The target is a bacterial Imm33-like domain-containing protein: MSVVRQQGEICWQQNLIPLFPNFNQSVVISDGVYEGKDIEGIRYASPQDESGWYLITDDYNEDIKSLKMVHFYHVAFARPDILKYLALPFGYRFLMKGGKFEINKDEEV

The starting binder is a nanobody, numbered sequentially rather than by an antibody scheme: QLQLVESGGGLVQAGGSMRLSCAASRNVSFIIWGWHRQAPGKQRELVAKIVYSNPFYADSVKGRFTISRDNTKNTVYLQMNSLKVEDTAVYYCAARFLRAYPAYWGQGTQVTVSS

All structures and outcomes here come from a structure prediction model, and real binding may differ.

## Arg99Tyr

Can tyrosine replace the binder's Arg99? This CDR3 residue rests on the target's Ile56, hydrogen-bonds to the Thr57 backbone and forms a salt bridge with Asp58. The mutant is predicted to bind much more weakly and has no reliable bound pose. Losing the positive charge beside an aspartate is a likely cause.

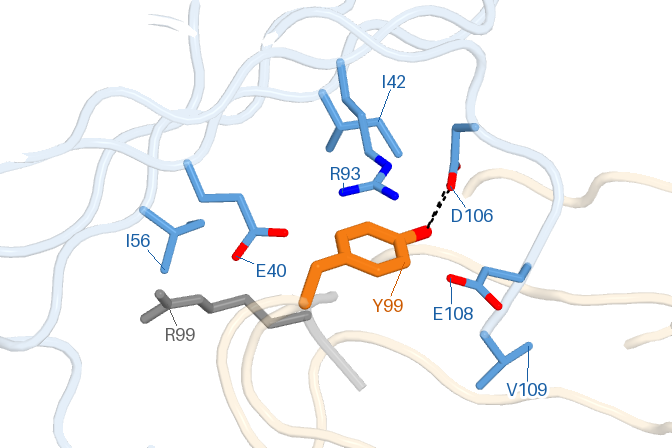
Arg99Tyr is shown with the old side chain in gray, the new one in orange and target residues, including Glu40, Ile56 and Arg93, in blue. Dashes in these pictures mark polar contacts in a single prediction; the description keeps to bonds found in a majority of the models.

## Val51Tyr

In CDR2, Val51 lies against the target's Tyr44, so what happens if it too becomes tyrosine? The mutation is computed to be highly unfavorable. The model cannot place the binder with confidence, perhaps because the ring is too large for the space valine fills.

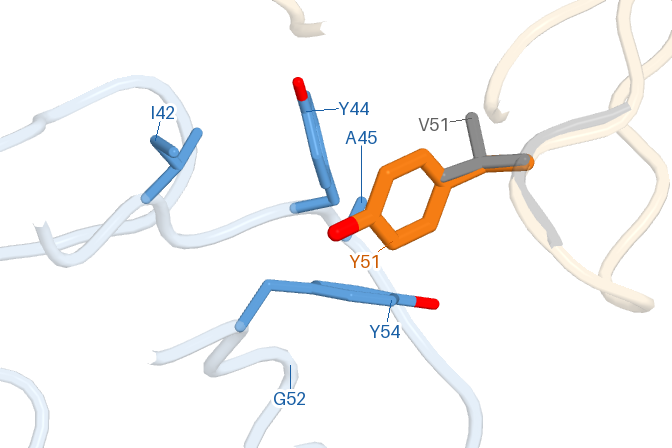
Val51Tyr is laid onto the earlier pose, beside target Tyr44, Ala45 and Tyr54.

## Arg99Gln

Would glutamine serve where Arg99 meets the target's Ile56, Thr57 and Asp58? This change is predicted to be severely damaging, and no convincing complex emerges. Glutamine can donate hydrogen bonds but is shorter and neutral, which suggests that the site needs arginine's reach, its charge or both.

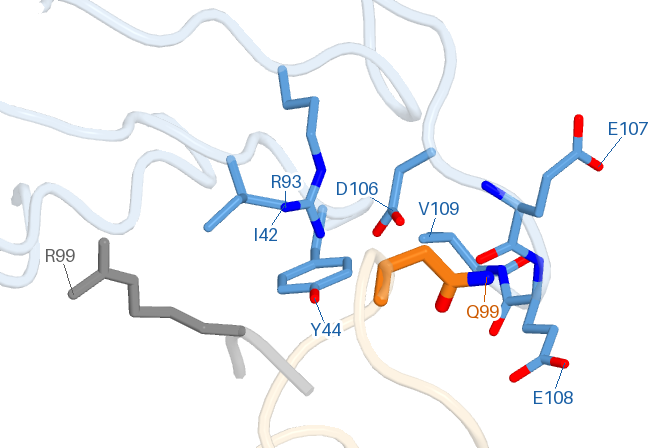
Arg99Gln is overlaid on the earlier pose, with target residues including Ile42, Arg93 and Asp106.

## Ser29Trp

How does tryptophan fare in CDR1, where Ser29 touches the target's Asp63 and Ile64? The design is predicted to bind far more weakly. Its pose is uncertain, but a bulky indole may not fit where the target's loop runs into a helix.

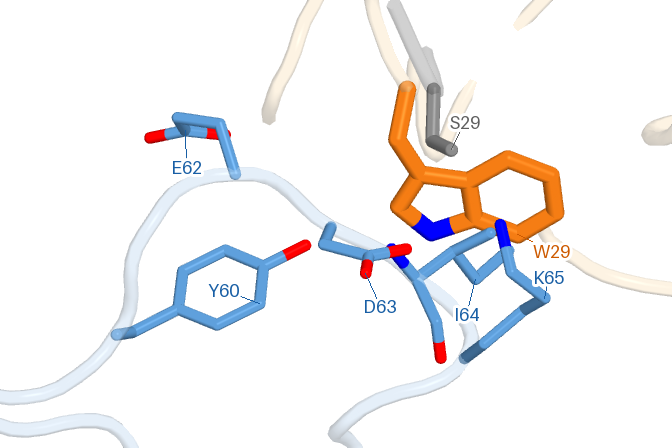
Ser29Trp is placed on the earlier pose, near target Asp63, Ile64 and Lys65.

## Ile31Trp

What about tryptophan in place of Ile31, which sits against the target's Tyr54 and Ile64? This CDR1 mutation is computed to be strongly unfavorable and leaves the binding mode unresolved. Both side chains are hydrophobic, so size and shape are the likelier problem.

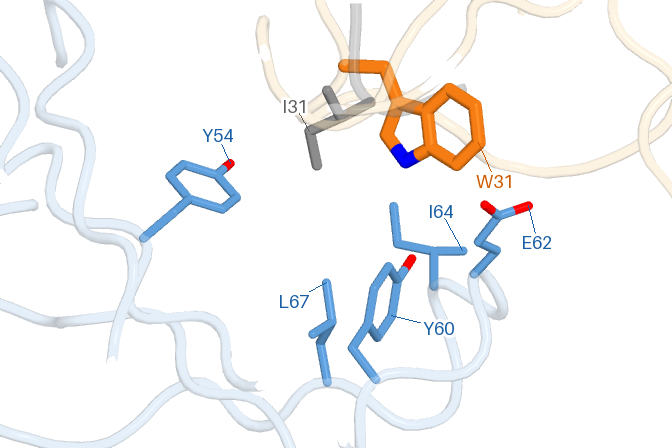
Ile31Trp appears with target Tyr54, Tyr60, Ile64 and Leu67.

## Leu98Ile

Leu98 in CDR3 nestles among the target's Ile42, Tyr54, Ile56 and Tyr60. What does its isomer, isoleucine, do there? The design is predicted to bind more weakly. Isoleucine touches the same residues, but binder Tyr52 leaves target Met69, and binder Arg96 loses its hydrogen bond to the target's Glu107 backbone. Branching closer to the main chain may shift how the whole binder sits.

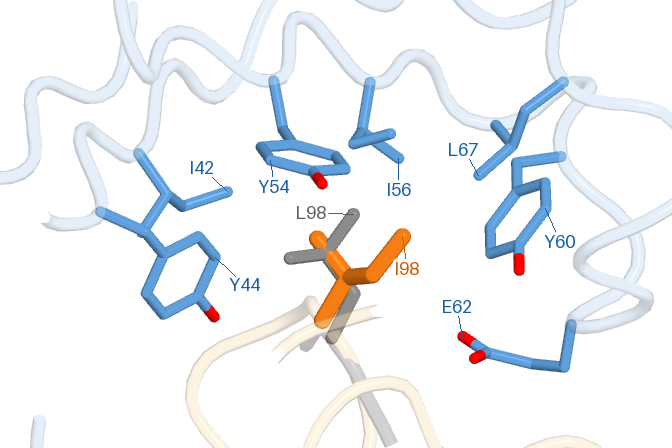
Leu98Ile is drawn among target Ile42, Tyr54, Ile56 and Tyr60.

## Leu98Tyr

Could tyrosine take Leu98's place in that same hydrophobic patch? Binding is predicted to be much weaker, with no dependable pose. A long, rigid ring with a polar tip probably cannot settle where leucine does.

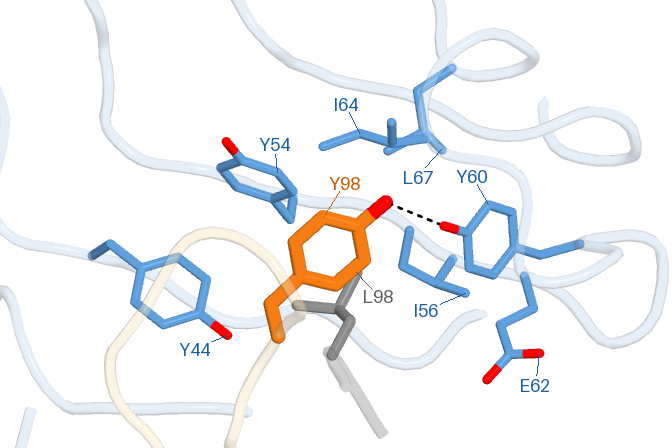
Leu98Tyr is shown near target Tyr54, Ile56, Tyr60 and Leu67.

## Ser29Phe

Does phenylalanine suit Ser29's spot beside the target's Asp63 and Ile64? It is predicted to be very damaging, and the model finds no clear way to seat the binder. Together with the tryptophan result, this points to too little room for an aromatic ring.

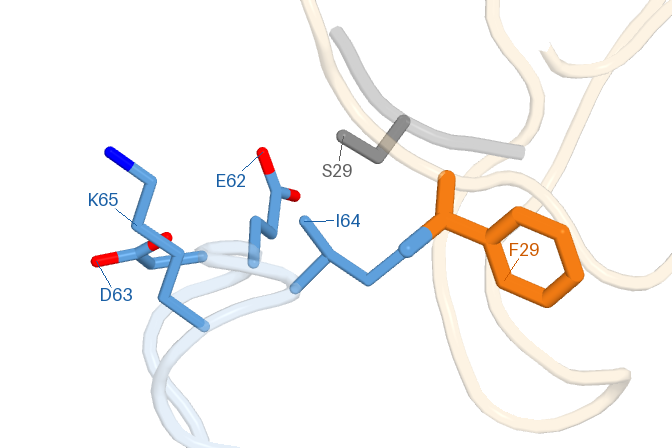
Ser29Phe appears alongside target Glu62, Asp63, Ile64 and Lys65.

## Phe97Leu

Phe97 in CDR3 leans on the target's Glu62. Can leucine do the same job? The swap is computed to be highly unfavorable, leaving no trustworthy pose. That modest contact hardly explains so large an effect, and the ring may also help shape the binder's loop.

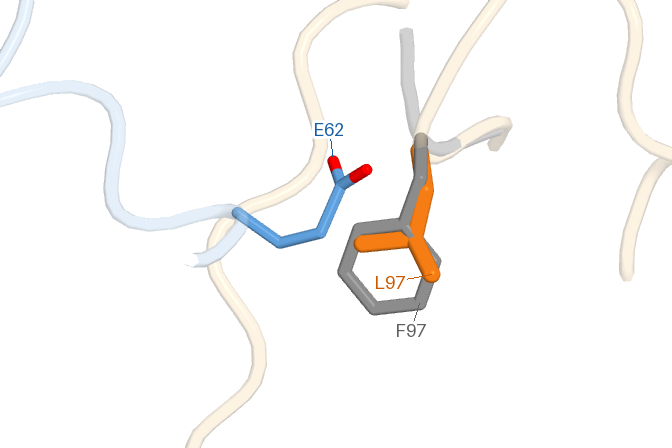
Phe97Leu is superimposed on the earlier pose, next to target Glu62.

## Phe97His

What if Phe97 instead offers the target's Glu62 a polar ring, histidine? This design is predicted to bind more weakly, though the drop is smaller than with leucine. His97 keeps the contact and adds a hydrogen bond to Glu62, but binder Arg96 lets go of the target's Glu107 backbone and binder Leu98 loses target Tyr60. The new bond apparently does not make up for disturbing its neighbors.

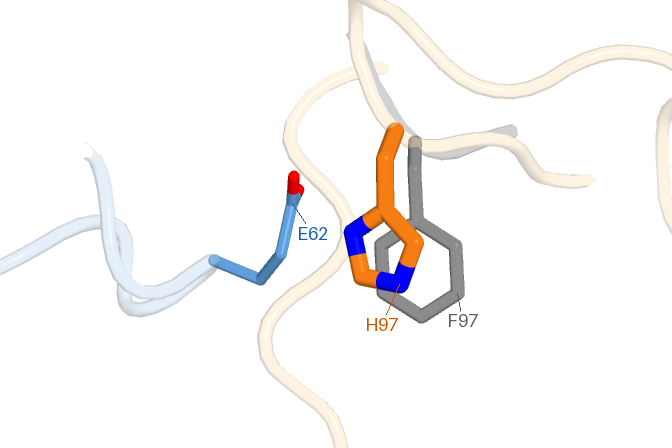
Phe97His is shown with target Glu62.

## Ile32Leu

The starting sequence is still the working design. How does it respond when Ile32, a CDR1 residue touching the target's Tyr44, becomes leucine? It is predicted to bind more tightly, and Ile32Leu joins the working design.

Leu32 contacts target Val109 instead of Tyr44. Elsewhere, binder Ser29 gains a hydrogen bond to the target's Ile64 backbone, while binder Phe97 parts from target Glu62. Branching farther out may help leucine reach the hydrophobic valine at the end of the target chain.

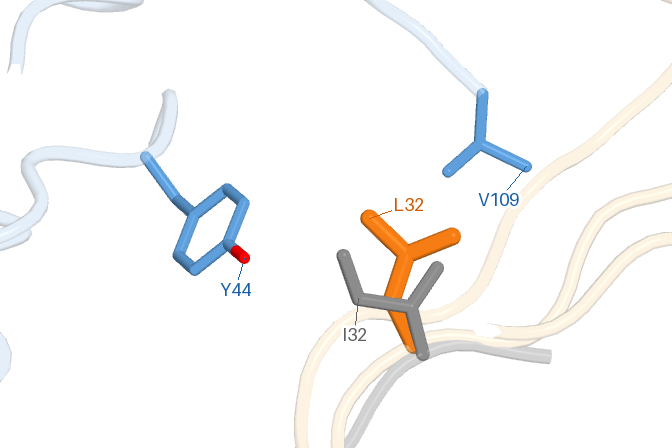
Ile32Leu is drawn with target Tyr44 and Val109.

## Leu98Val

Would the smaller valine suit Leu98's place among the target's Ile42, Tyr54, Ile56 and Tyr60? The mutation is computed to be unfavorable and is set aside. Val98 makes a backbone hydrogen bond to target Tyr44 but no longer reaches Ile42, and binder Tyr52 loses target Tyr54. Leucine seems to match this patch in both length and branching.

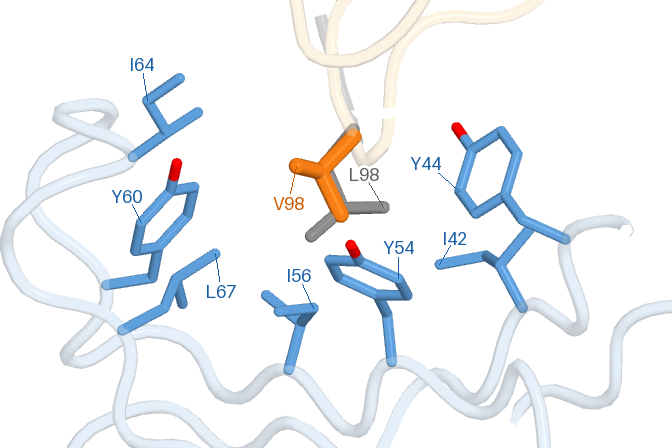
Leu98Val appears among target Ile42, Tyr44, Tyr54, Ile56 and Tyr60.

## Pro102Thr

Pro102 in CDR3 makes no consistent contact with the target. What does threonine do here? The mutation is predicted to be advantageous and is carried forward.

Thr102 only grazes target Glu107, but other binder residues rearrange. Phe56 meets target Ser46, and Arg96 both rests against and hydrogen-bonds to target Tyr44. Meanwhile, Tyr52 loses target Tyr54 and Met69, and Leu98 loses target Ile42. Proline restricts the backbone, so replacing it may let CDR3 settle into a better fit.

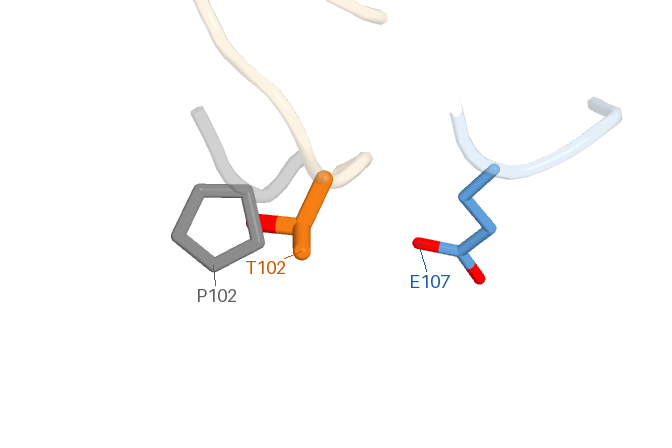
Pro102Thr is shown beside target Glu107.

## Phe56Leu

In CDR2, Phe56 covers Ala45 and Ser46 of a target loop. Can leucine stand in? Predicted binding is essentially unchanged, and the working design keeps phenylalanine. Leu56 just brushes target Ala45, and binder Arg96 loses its bond to the target's Glu107 backbone. New contacts of binder Val51 with target Tyr54, and binder Tyr52 with target Met69, may compensate.

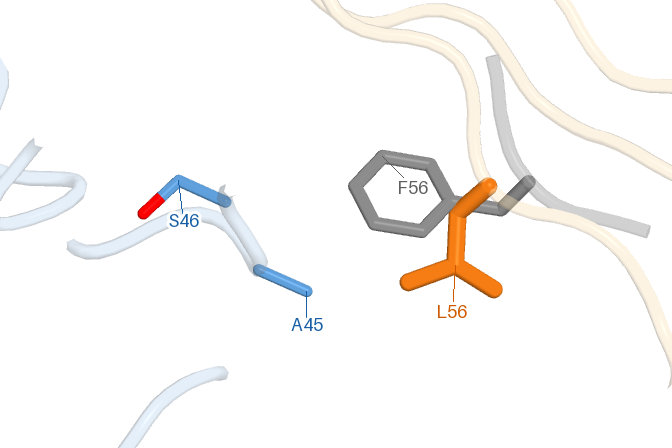
Phe56Leu is drawn next to target Ala45 and Ser46.

## Ser29Asp

Ser29 now touches the target's Asp63 and hydrogen-bonds to its Ile64 backbone. What does aspartate change? It is predicted to be tolerated, with no clear gain, so serine stays. Asp29 keeps the hydrogen bond and rests on Ile64, but brings a negative charge close to Asp63. Binder Ala103 gains a backbone hydrogen bond to target Glu107, while binder Arg99 loses its salt bridge to target Asp58. A small side chain seems to fit, with gains and losses roughly canceling.

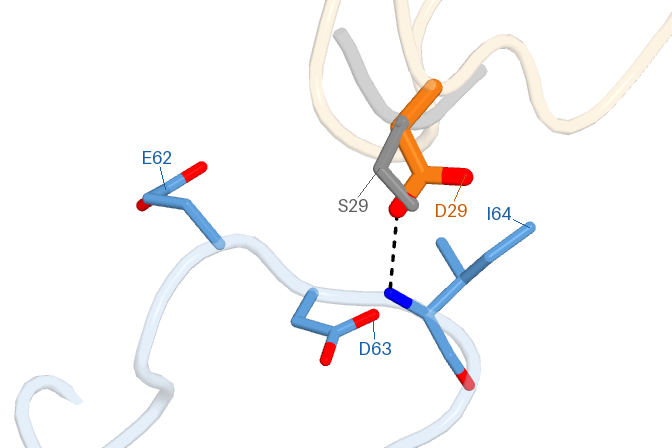
Ser29Asp appears with target Glu62, Asp63 and Ile64.

## Arg96Lys

Arg96 in CDR3 forms a salt bridge with the target's Asp106, hydrogen-bonds to its Tyr44 and Glu107 backbone, and lies near its positively charged Arg93. How does lysine compare? The design is predicted to bind more tightly and becomes the working design.

Lys96 keeps the bonds to Tyr44 and Asp106, gives up the one to Glu107 and remains near Arg93. Binder Lys49 now hydrogen-bonds to the target's Val109 backbone, and binder Ile31 and Arg99 pick up target Ile64 and Tyr60, respectively, although binder Ser29 leaves target Asp63. Lysine's smaller tip may supply the same charge while letting the surrounding surfaces fit more closely.

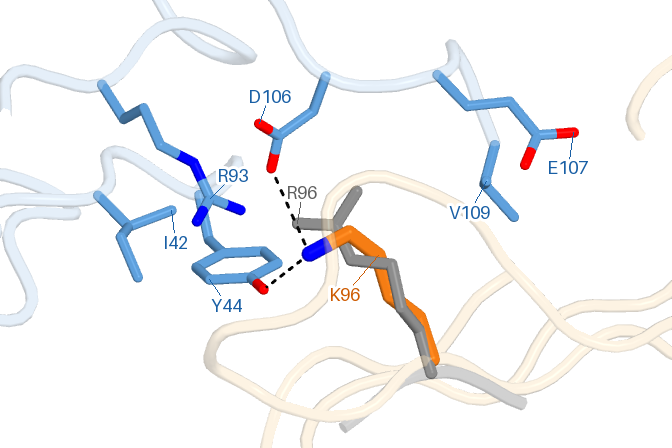
Arg96Lys is shown among target Tyr44, Arg93, Asp106 and Glu107.

## Ile31Pro

What happens when proline replaces Ile31, which now spans the target's Tyr44, Tyr54 and Ile64? The mutation is predicted to be severely damaging and is dropped. Pro31 holds on to Ile64 alone. Binder Ser29 loses its hydrogen bond, and binder Lys96 and Thr102 lose packing against target Asp106 and Glu107, despite some new CDR3 contacts elsewhere. Proline probably falls short of the tyrosines and may also bend CDR1.

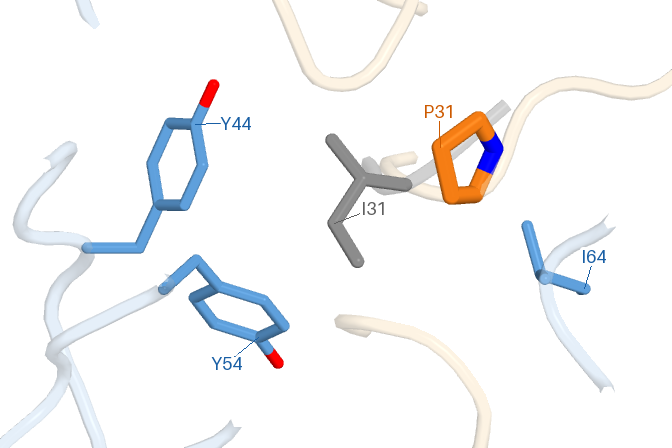
Ile31Pro is drawn with target Tyr44, Tyr54 and Ile64.

## Val51Ile

Does one more carbon matter where Val51 meets the target's Tyr44? Isoleucine is computed to be about neutral, so valine remains. Ile51 also reaches target Ala45, binder Arg99 touches target Ile42, and binder Tyr101 hydrogen-bonds to target Asn104. These gains seem to be offset as binder Ile31 leaves target Ile64 and binder Lys96 loses packing against target Tyr44 and Asp106.

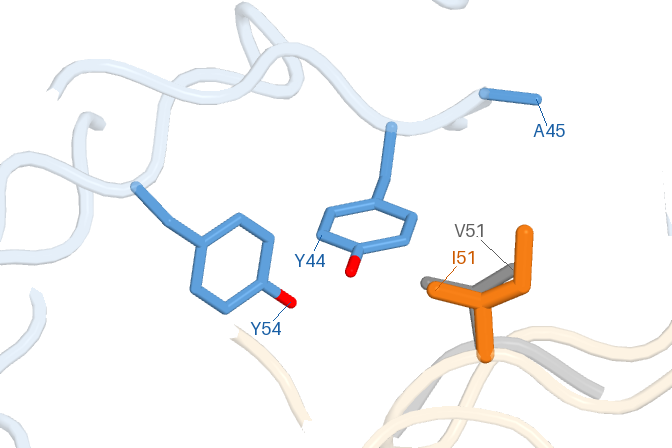
Val51Ile appears beside target Tyr44, Ala45 and Tyr54.

## Val51Phe

And if Val51 presents phenylalanine to the target's Tyr44? The design is predicted to bind far more weakly and is not kept. Phe51 touches both Tyr44 and Tyr54 of the target, but binder Ile31 and Leu32 lose target Tyr44, and binder Phe56 loses target Ala45. The ring appears to crowd out its neighbors, which could also explain the tyrosine result.

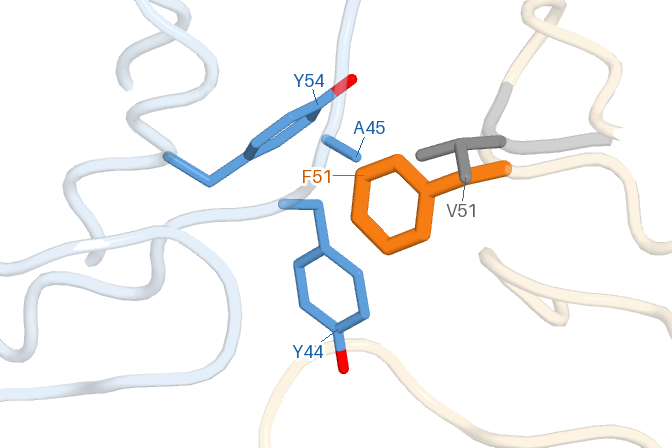
Val51Phe is shown with target Tyr44, Ala45 and Tyr54.

## What the predictions favor

The best design combines Ile32Leu, Pro102Thr and Arg96Lys, and is predicted to bind far more tightly than the start, with a confidently modeled interface: QLQLVESGGGLVQAGGSMRLSCAASRNVSFILWGWHRQAPGKQRELVAKIVYSNPFYADSVKGRFTISRDNTKNTVYLQMNSLKVEDTAVYYCAAKFLRAYTAYWGQGTQVTVSS

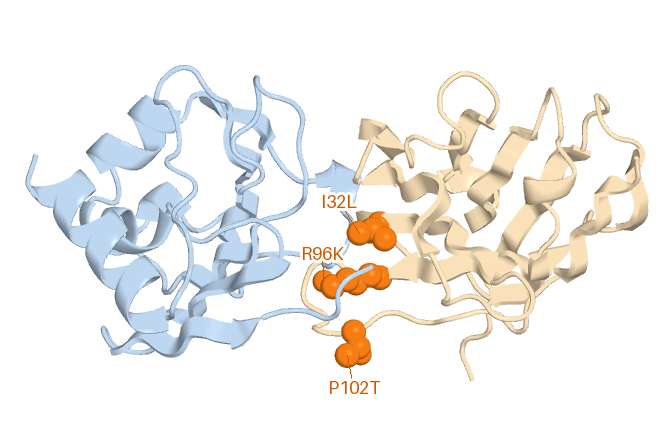
The final complex has the target in pale blue and the binder in pale orange, with the Ile32Leu, Arg96Lys and Pro102Thr side chains as orange spheres.

The predictions favor a closely fitted aliphatic core. The binder's Leu98 fills the patch formed by target Ile42, Tyr44, Tyr54, Ile56 and Tyr60, while its Ile31, Leu32 and Val51 gather around target Tyr44.

Around that core, they favor positive side chains facing the target's acids: Lys96 pairs with target Asp106, and Arg99 with target Glu40 and Asp58. Threonine is preferred to proline at binder position 102, and phenylalanine to leucine or histidine at 97, possibly for the sake of loop shape.

The binder is predicted to tolerate aspartate at 29, isoleucine at 51 and leucine at 56. The changes to avoid are aromatic rings at 29, 31, 51 or 98, proline at 31, isoleucine or valine at 98, and neutral replacements for Arg99. On this target, an added contact is expected to help little if it pushes the neighboring residues off theirs.